The target is molybdenum cofactor guanylyltransferase from Negativibacillus massiliensis, possibly just one domain of it. The binding site is a patch of loops and helices, rich in leucine and proline, with a few charged side chains.

Target sequence: MSILTQQCSAVILAGGQSKRMGSCKALLEVDGQPILSRLCRELSCFEPIFLSINQPLPTLFPSFELVQDIFDDCGPLAGIHAALSKTQKEALFCISCDLPCFSSELISFLTEQLCQQTDVLICQDHTGKIHPLCGIYRKRILPQLEQSLCSHQYKVMDFVQKTNYAVAKLPEGLSDNLLFNMNTPEDYRLAKKIITQK

Starting nanobody: QVQLVESGGGLVQAGGSLRLSCAASGRTFDILVTGWFRQAPGKERDIVAAIWRSGGITYYADSVKGRFTISRDNAKNTVYLQMNSLKPEDTAVYYCNAAVYDEAPFSVDNSWGQGTQVTVSS

Predicted complex (target, then binder):
């Protein structure tokens, strides 16, 4: 039995690499709109939409709910933990701001693939690359996630592999561009082309 | 390097108006969003209003909606906060903040002004 979007909340993971510098690439603009606004719009079928961000503030103006990491300096798992701790829903749709070309097409695909027994569902592109920060995480994993964080085990795939997880390979009709990872200024230029030339 | 300079603060009676200015210099094309924050004595610094570079997207805290208007003049690299119907509760130091894109390293960082005092007497 698949999961319904109404049974999910969403989180945008905007905590970047530089914890002390307060870097937030989600504020970068594509097609005249911030990446954060674009992601929020693509996630509009979810309520609430959480934002996990490590900036001291205050450039946050969208209509979503902020979450603060309980486990300081622990990377993206800390953001997932904070959102799971706060959500009243059965599961959490997770998306990183590093995937600026994400679209709602992935939501339909992933919600249809999640089986009742599966704890975590993550995307795989056509090249075989796994994207654990584009996926669905069930709230029931929260005790296991807390155990990993308390034990200083912060690597996302190491945690996922300890769960009853599944990998959803993109169907032929969906482009790998939806999972394009933006880490450099060159990636940012390419992301702008991908988004505007569709 | 972005430098922000606030001006326009002062003493005003309740019901009055003030207009704050935040003049930016340096790499102003790299500014993505500019906001006003305020800090009353003994309190945390709170967001008041913000304006995004693209398309005039704005934000207002609930406590100022309908009374304050944020705007920008791109020719002058200046963001304004028009504050009408001022209340004693609006008394605070007002700070300008900008989120600034930097290619090296690939980041977005905040730049703050030094603040301007607004005092609203009853």
């Amino acid at each position: 039995m698949s999961i319904l979007t109404q049974q999910c909340s969403a989180v945008i993971l905007a905590g970047g690499q530089s914890k002390r510098m307060g870097s937030c690439k989600a504020l970068l603009e594509v097609d005249g709109q911030p990446i954060l606004s674009r992601l929020c719009r693509e996630l509009s079928c979810f309520e609430p939409i959480f934002l996990s961000i490590n900036q001291p503030l205050p450039t946050l103006f969208p209509s979503f709910e902020l979450v603060q990491d309980i486990f300081d300096d622990c990377g993206p798992l800390a953001g997932i933990h904070a959102a799971l701790s706060k959500t009243q829903k059965e599961a959490l749709f997770c998306i990183s701001c590093d995937l600026p070309c994400f679209s709602s097409e992935l939501i339909s695909f992933l919600t249809e693939q999640l089986c009742q027994q599966t704890d975590v569902l993550i995307c795989q592109d056509h090249t075989g690359k796994i994207h654990p920060l584009c996926g669905i995480y069930r709230k029931r994993i929260l005790p296991q996630l807390e155990q990993s964080l308390c034990s200083h085990q912060y690597k996302v795939m190491d945690f996922v592999q300890k769960t009853n997880y599944a990998v959803a390979k993109l169907p032929e009709g969906l482009s790998d561009n939806l999972l394009f990872n933006m880490n450099t200024p060159e990636d940012y230029r390419l992301a702008k082309k991908i988004i505007t030339q569709k | 390097q972005v430098q922000l300079v606030e001006s326009g603060g002062g003493l005003v009676q309740a019901g009055g108006s003030l207009r704050l200015s935040c003049a930016a210099s340096g790499r102003t094309f790299d500014i993505l969003v500019t906001g006003w924050f305020r800090q009353a004595p003994g309190k945390e610094r709170d967001i008041v209003a913000a304006i995004w570079r693209s398309g005039g997207i704005t934000y207002y805290a609930d406590s100022v909606k309908g009374r304050f208007t944020i705007s920008r003049d791109n020719a002058k690299n200046t963001v304004y906060l028009q504050m009408n119907s001022l209340k004693p509760e609006d008394t605070a130091v007002y700070y300008c903040n900008a989120a600034v894109y930097d290619e090296a390293p690939f980041s977005v960082d905040n730049s703050w002004g030094q603040g301007t005092q607004v005092t609203v007497s009853s």

Numbering runs sequentially along each chain, with no antibody scheme. Swaps are always in the nanobody, and the residues they contact are the target's. All structures and effects here are computed predictions, not measurements.

## Step 1

Q: The nanobody's Val33 (CDR1) has no steady contact, while Ser54 (CDR2) hydrogen-bonds to the target's Glu29 and the Gly32 backbone. What does V33F+S54D do?

A: The modelled interaction gets weaker. Phe33 reaches Leu27 and Leu60, but Asp54 puts a negative charge beside Glu29, and the nanobody's Phe37 and Trp52 lose packing. Repulsion may contribute, though neither swap is isolated.

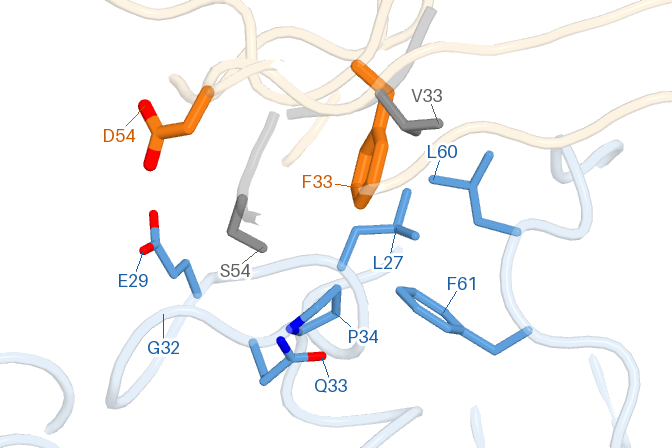
V33F+S54D near the target's Leu27, Glu29 and Leu60, with old side chains gray, new ones orange and target residues blue. Dashes in these pictures mark polar contacts in a single prediction; the text counts only contacts that most of the models share.

## Step 2

Q: Trp52 (CDR2) rests on the target's Leu27 and Pro34. Phe106 (CDR3) nestles among Lys25, Leu28, Met182 through Pro185, and Tyr188. How does W52Y+F106Q fare?

A: Computed binding goes down sharply, and no reliable complex emerges. Polar glutamine is probably a poor substitute for a well-enclosed ring, but this pair cannot establish that.

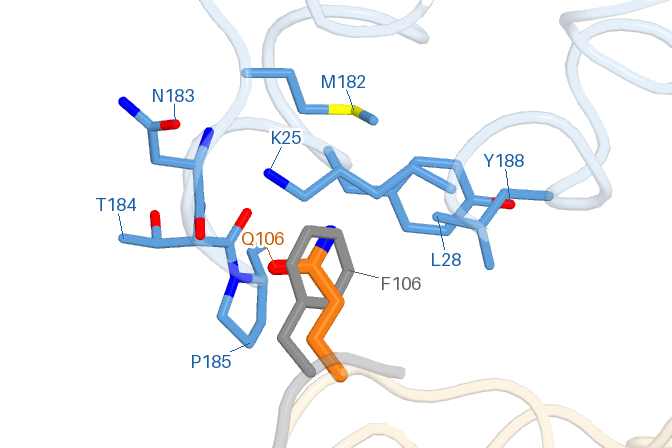
F106Q amid the target's Lys25, Leu28 and Tyr188.

## Step 3

Q: What if F106W alone enlarges the ring in that pocket, between the target's Leu28 and Tyr188?

A: It underperforms in silico. Trp106 keeps most of the contacts but loses Leu28, while the nanobody's Ile57 picks up Pro34. The larger ring may fit less comfortably.

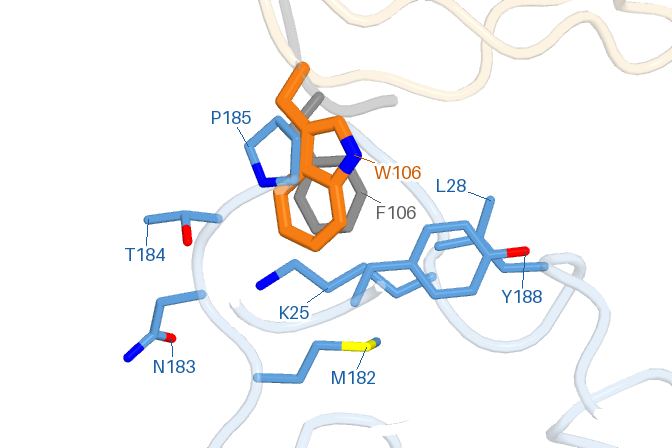
F106W with the target's Leu28, Met182 and Tyr188.

## Step 4

Q: Val33 has no regular partner on the target. What comes of V33Q?

A: The predicted effect is negative. Gln33 only grazes Leu27, and the nanobody's Ser54 loses its hydrogen bond to Glu29. A longer side chain here may unsettle its neighbors.

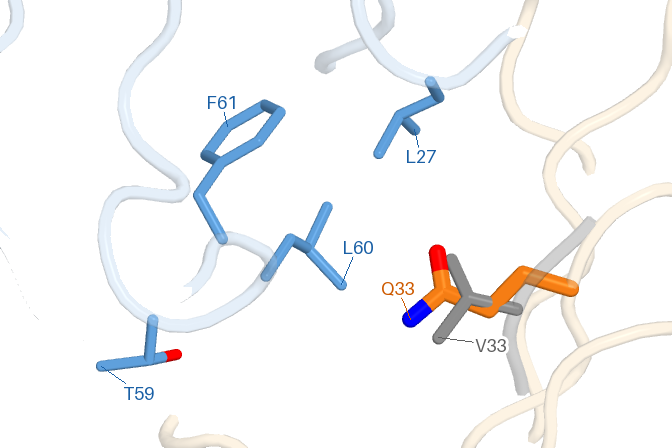
V33Q near the target's Leu27 and Leu60.

## Step 5

Q: Ser54 hydrogen-bonds to the target's Glu29 and Gly32, and Tyr59 (CDR2) lies against Phe61. What follows from S54L+Y59T?

A: The modelled interaction gets stronger, making this the best design so far. Leu54 packs against Glu29 and Gly32, and the nanobody's new Thr59 meets Leu60. Its Val33 and Ile47 gain packing, and Trp52 hydrogen-bonds to the target's Thr59, although Phe37 loses Leu57. The surfaces seem to settle together differently, and neither swap can take sole credit.

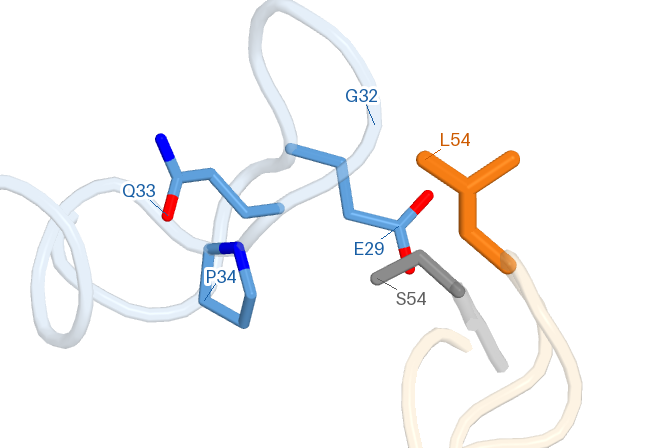
S54L beside the target's Glu29 and Gly32.

## Step 6

Q: Leu54 now covers the target's Glu29 and Gly32, while Asn97 (CDR3) just brushes Pro58. How does L54V+N97S compare?

A: Computed binding goes up, and both swaps are kept. Val54 stays against Glu29, Ser97 still only skims Pro58, and the framework's Phe37 regains Leu57. Smaller side chains may ease the fit, but the contacts explain little.

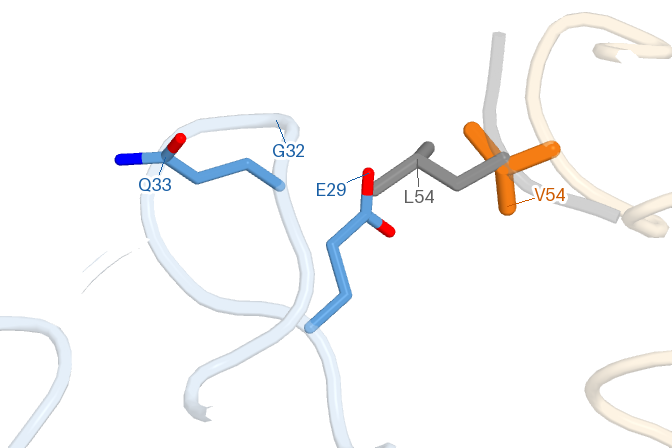
L54V with the target's Glu29, Gly32 and Gln33.

## Step 7

Q: Leu32 (CDR1) sits on the target's Leu27 and Leu28, and Phe106 fills the pocket by Tyr188. What is expected of L32Y+F106I?

A: The pair is computed to be highly unfavorable, with no dependable binding geometry. Tyrosine could crowd the leucines, or isoleucine could underfill the pocket.

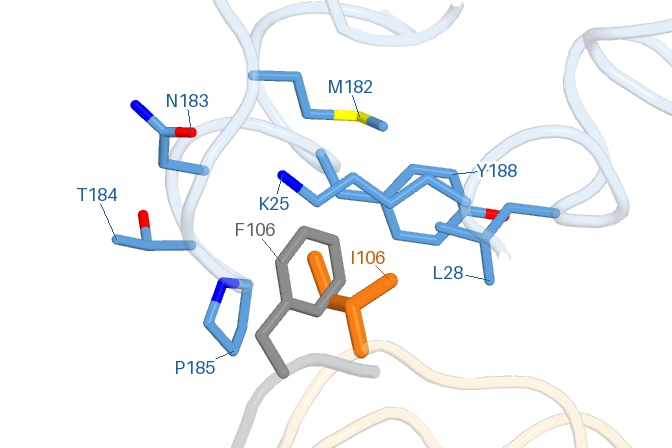
F106I among the target's Leu28, Pro185 and Tyr188.

## Step 8

Q: Phe106 still spans the target's Leu28 and the Met182 loop. What does F106W do in the current design?

A: It underperforms badly in silico, and the nanobody cannot be placed with confidence. This swap acts alone, supporting the idea that the pocket resists a larger ring.

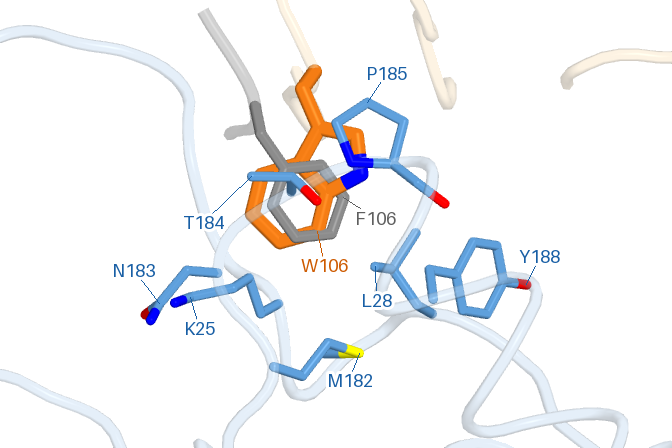
F106W by the target's Leu28, Met182 and Pro185.

## Step 9

Q: Trp52 touches the target's Leu27, Pro34 and Phe61 and hydrogen-bonds to its Thr59. What happens with W52Y?

A: Computed binding holds about level, so tryptophan stays. Tyr52 gives up Leu27 but keeps the rest, including the hydrogen bond. This tolerance points toward F106Q as the problem in step 2, although the surrounding design has changed.

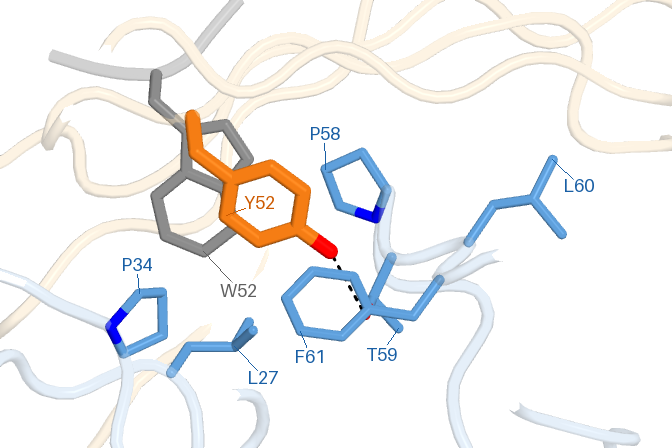
W52Y with the target's Pro34, Thr59 and Phe61.

## Step 10

Q: In CDR1, Leu32 contacts the target's Leu27 and Leu28, and Thr34 lightly touches Pro58. Where does L32Y+T34V lead?

A: The predicted effect is strongly negative, leaving no trustworthy structure. L32Y also appears in step 7, which casts suspicion on the bulky tyrosine without clearing T34V.

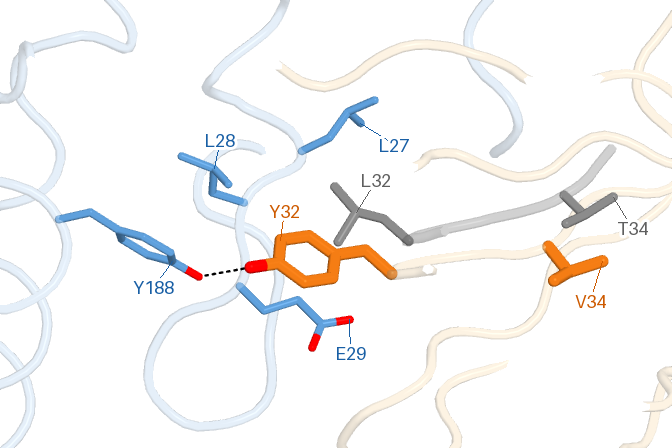
L32Y+T34V near the target's Leu27 and Leu28.

## Step 11

Q: Leu32 rests on the same leucine pair, while Glu103 (CDR3) packs against the target's Pro185 and forms a salt bridge with Arg189. What about L32G+E103L?

A: The modelled interaction gets much weaker, and the binding arrangement is uncertain. Glycine removes a hydrophobic side chain and leucine cannot form the salt bridge, so either loss could matter.

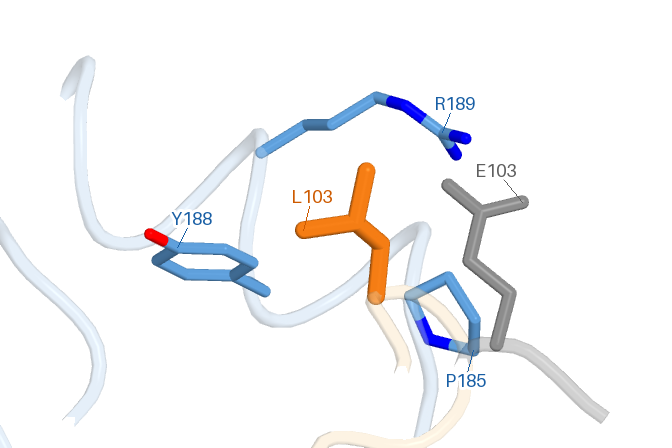
E103L, overlaid on the earlier design's pose, beside the target's Pro185 and Arg189.

## Step 12

Q: Trp52 lies among the target's Leu27, Pro34, Thr59 and Phe61, and Asn110 (CDR3) hydrogen-bonds to the Pro56 backbone. How does W52L+N110Y turn out?

A: The predicted effect is roughly neutral, and neither swap is kept. Leu52 retains only Pro34 and Phe61, Tyr110 settles on Leu57 and Pro58, and the nanobody's Val33 reaches Leu27. Gains and losses may cancel.

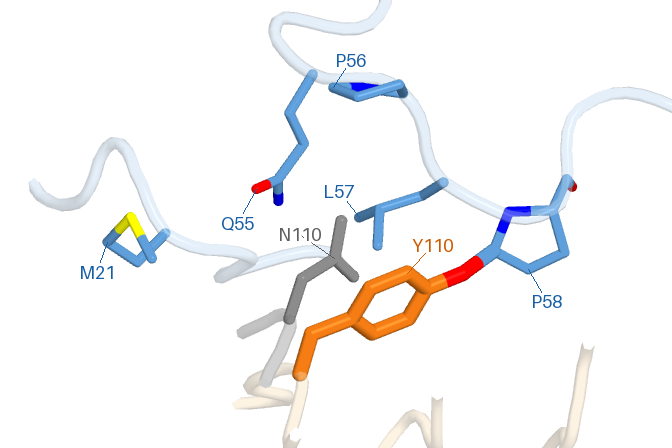
N110Y near the target's Pro56, Leu57 and Pro58.

## Step 13

Q: Asn110 still has its hydrogen bond to the target's Pro56 backbone. What does N110L do alone?

A: It outperforms the best design so far in silico and takes its place. Leu110 packs along Gln55, Pro56 and Leu57. Covering this largely nonpolar stretch is apparently worth more than the hydrogen bond.

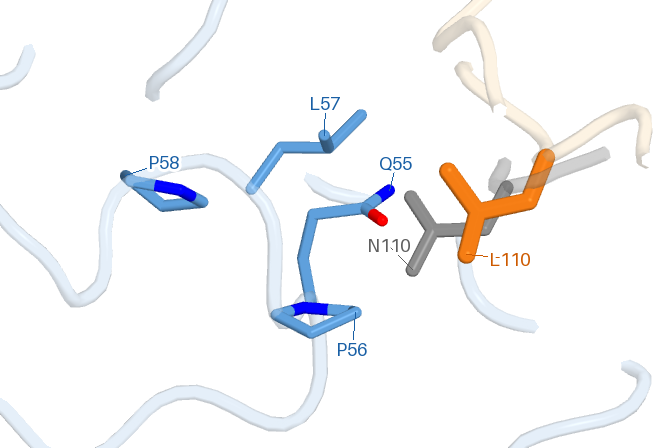
N110L alongside the target's Gln55, Pro56 and Leu57.

## Step 14

Q: Tyr101 (CDR3) and Phe106 both press on the target's Leu28 and Tyr188. What results from Y101W+F106Y?

A: Computed binding goes down steeply. Tyr106 gains a hydrogen bond to the Thr184 backbone but loses Met182, and neither new ring touches Tyr188. The nanobody's Val108 also loses its backbone hydrogen bonds to Ser23 and Cys24. The added bulk may displace CDR3.

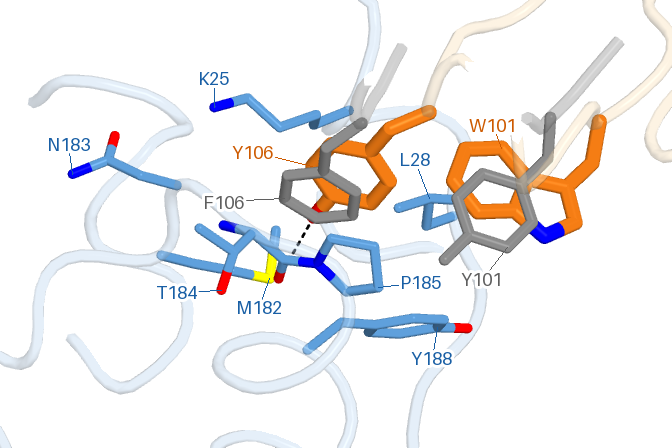
Y101W+F106Y around the target's Leu28, Thr184 and Tyr188.

## Step 15

Q: Phe106 occupies the pocket by the target's Tyr188, and Leu110 lines Gln55, Pro56 and Leu57. How does F106W+L110Y perform?

A: The combination is computed to be unfavorable. Trp106 keeps every pocket partner, but Tyr110 misses Pro56, and the nanobody's Val108 loses Leu27 and its backbone bond to Cys24. A larger ring may be accommodated at its neighbors' expense, though L110Y could also contribute.

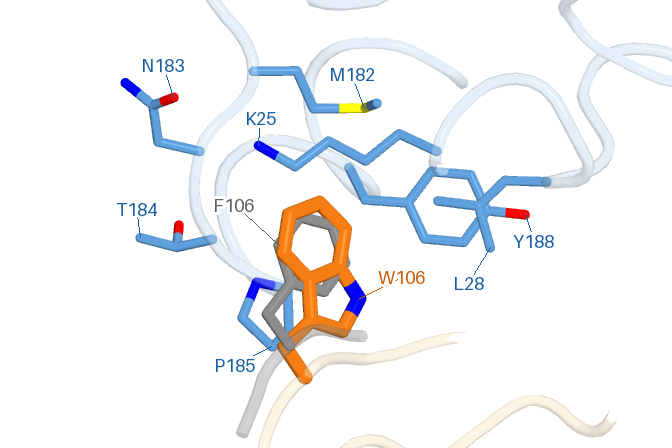
F106W against the target's Lys25, Leu28 and Tyr188.

## Step 16

Q: Val54 by now touches the target's Glu29 and Gly32 through Pro34, while Phe106 remains between Leu28 and Tyr188. What is the effect of V54S+F106W?

A: The modelled interaction gets weaker. Ser54 hydrogen-bonds to Glu29 but leaves Gln33 and Pro34. The nanobody's Trp106 and Val108 both reach Met21, yet Val108 again loses Leu27 and the Cys24 bond. That repeat suggests tryptophan shifts the loop, while the serine's share is unknown.

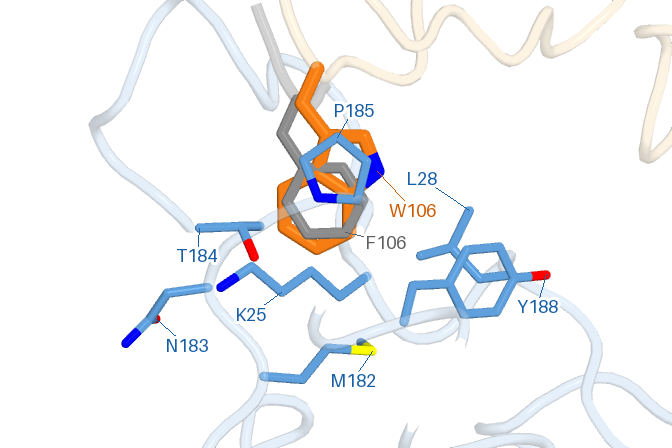
F106W within reach of the target's Leu28, Met182 and Tyr188.

## Step 17

Q: Arg53 (CDR2) forms a salt bridge with the target's Glu29, and Phe106 sits in its pocket by Tyr188. What does R53Y+F106I bring?

A: The predicted effect is strongly negative. Tyr53 finds no lasting partner, and Ile106 misses Lys25, Met182 and Pro185. The nanobody's Glu103 also loses Arg189, and Val54 leaves Gln33 and Pro34. Lost charge pairing and an underfilled pocket are both plausible causes.

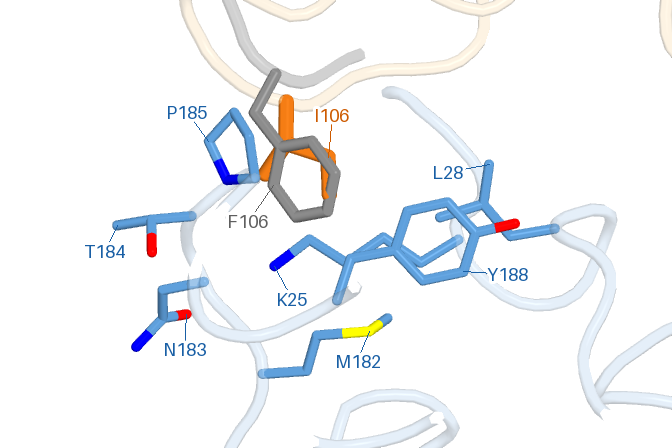
F106I surrounded by the target's Lys25, Met182, Pro185 and Tyr188.

## The resulting design

The best design overall comes from step 13 and carries S54V+Y59T+N97S+N110L. It far outperforms the starting nanobody in silico, and its interface is predicted with confidence.

Final nanobody: QVQLVESGGGLVQAGGSLRLSCAASGRTFDILVTGWFRQAPGKERDIVAAIWRVGGITTYADSVKGRFTISRDNAKNTVYLQMNSLKPEDTAVYYCSAAVYDEAPFSVDLSWGQGTQVTVSS

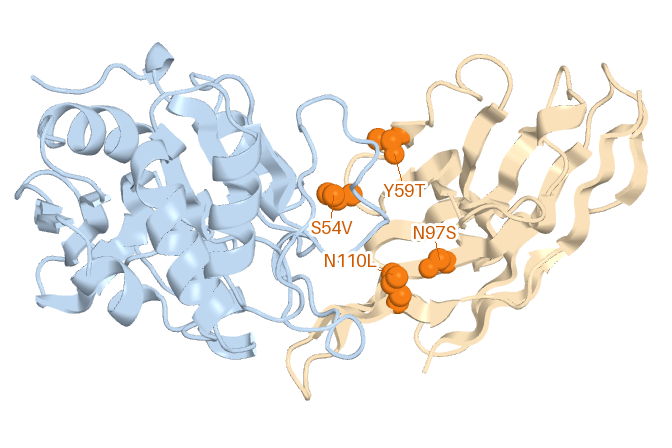
The whole final complex, with the target pale blue, the nanobody pale orange and side chains that differ from the start as orange spheres.

## What the target wants

The predictions favor phenylalanine at nanobody position 106, in the pocket formed by the target's Lys25, Leu28, Met182 through Pro185, and Tyr188. Every design replacing it fares worse, though only tryptophan is tested alone. Nearby, the nanobody's Leu32, Tyr101 and Val108 cover the target's Leu27 and Leu28 patch, with Val108 also making backbone hydrogen bonds. Leu32 and the salt bridges from Arg53 to the target's Glu29 and Glu103 to its Arg189 look worth preserving, on evidence from paired swaps only.

Elsewhere, the predictions favor modestly sized side chains that pack well. Leucine at 110 is the clearest case, while Val54, Thr59 and Ser97 arrive in pairs. Position 52 is more forgiving and accepts tyrosine. The predictions argue against resizing Phe106, replacing Leu32 with tyrosine or glycine, lengthening Val33, or placing a negative charge beside the target's Glu29.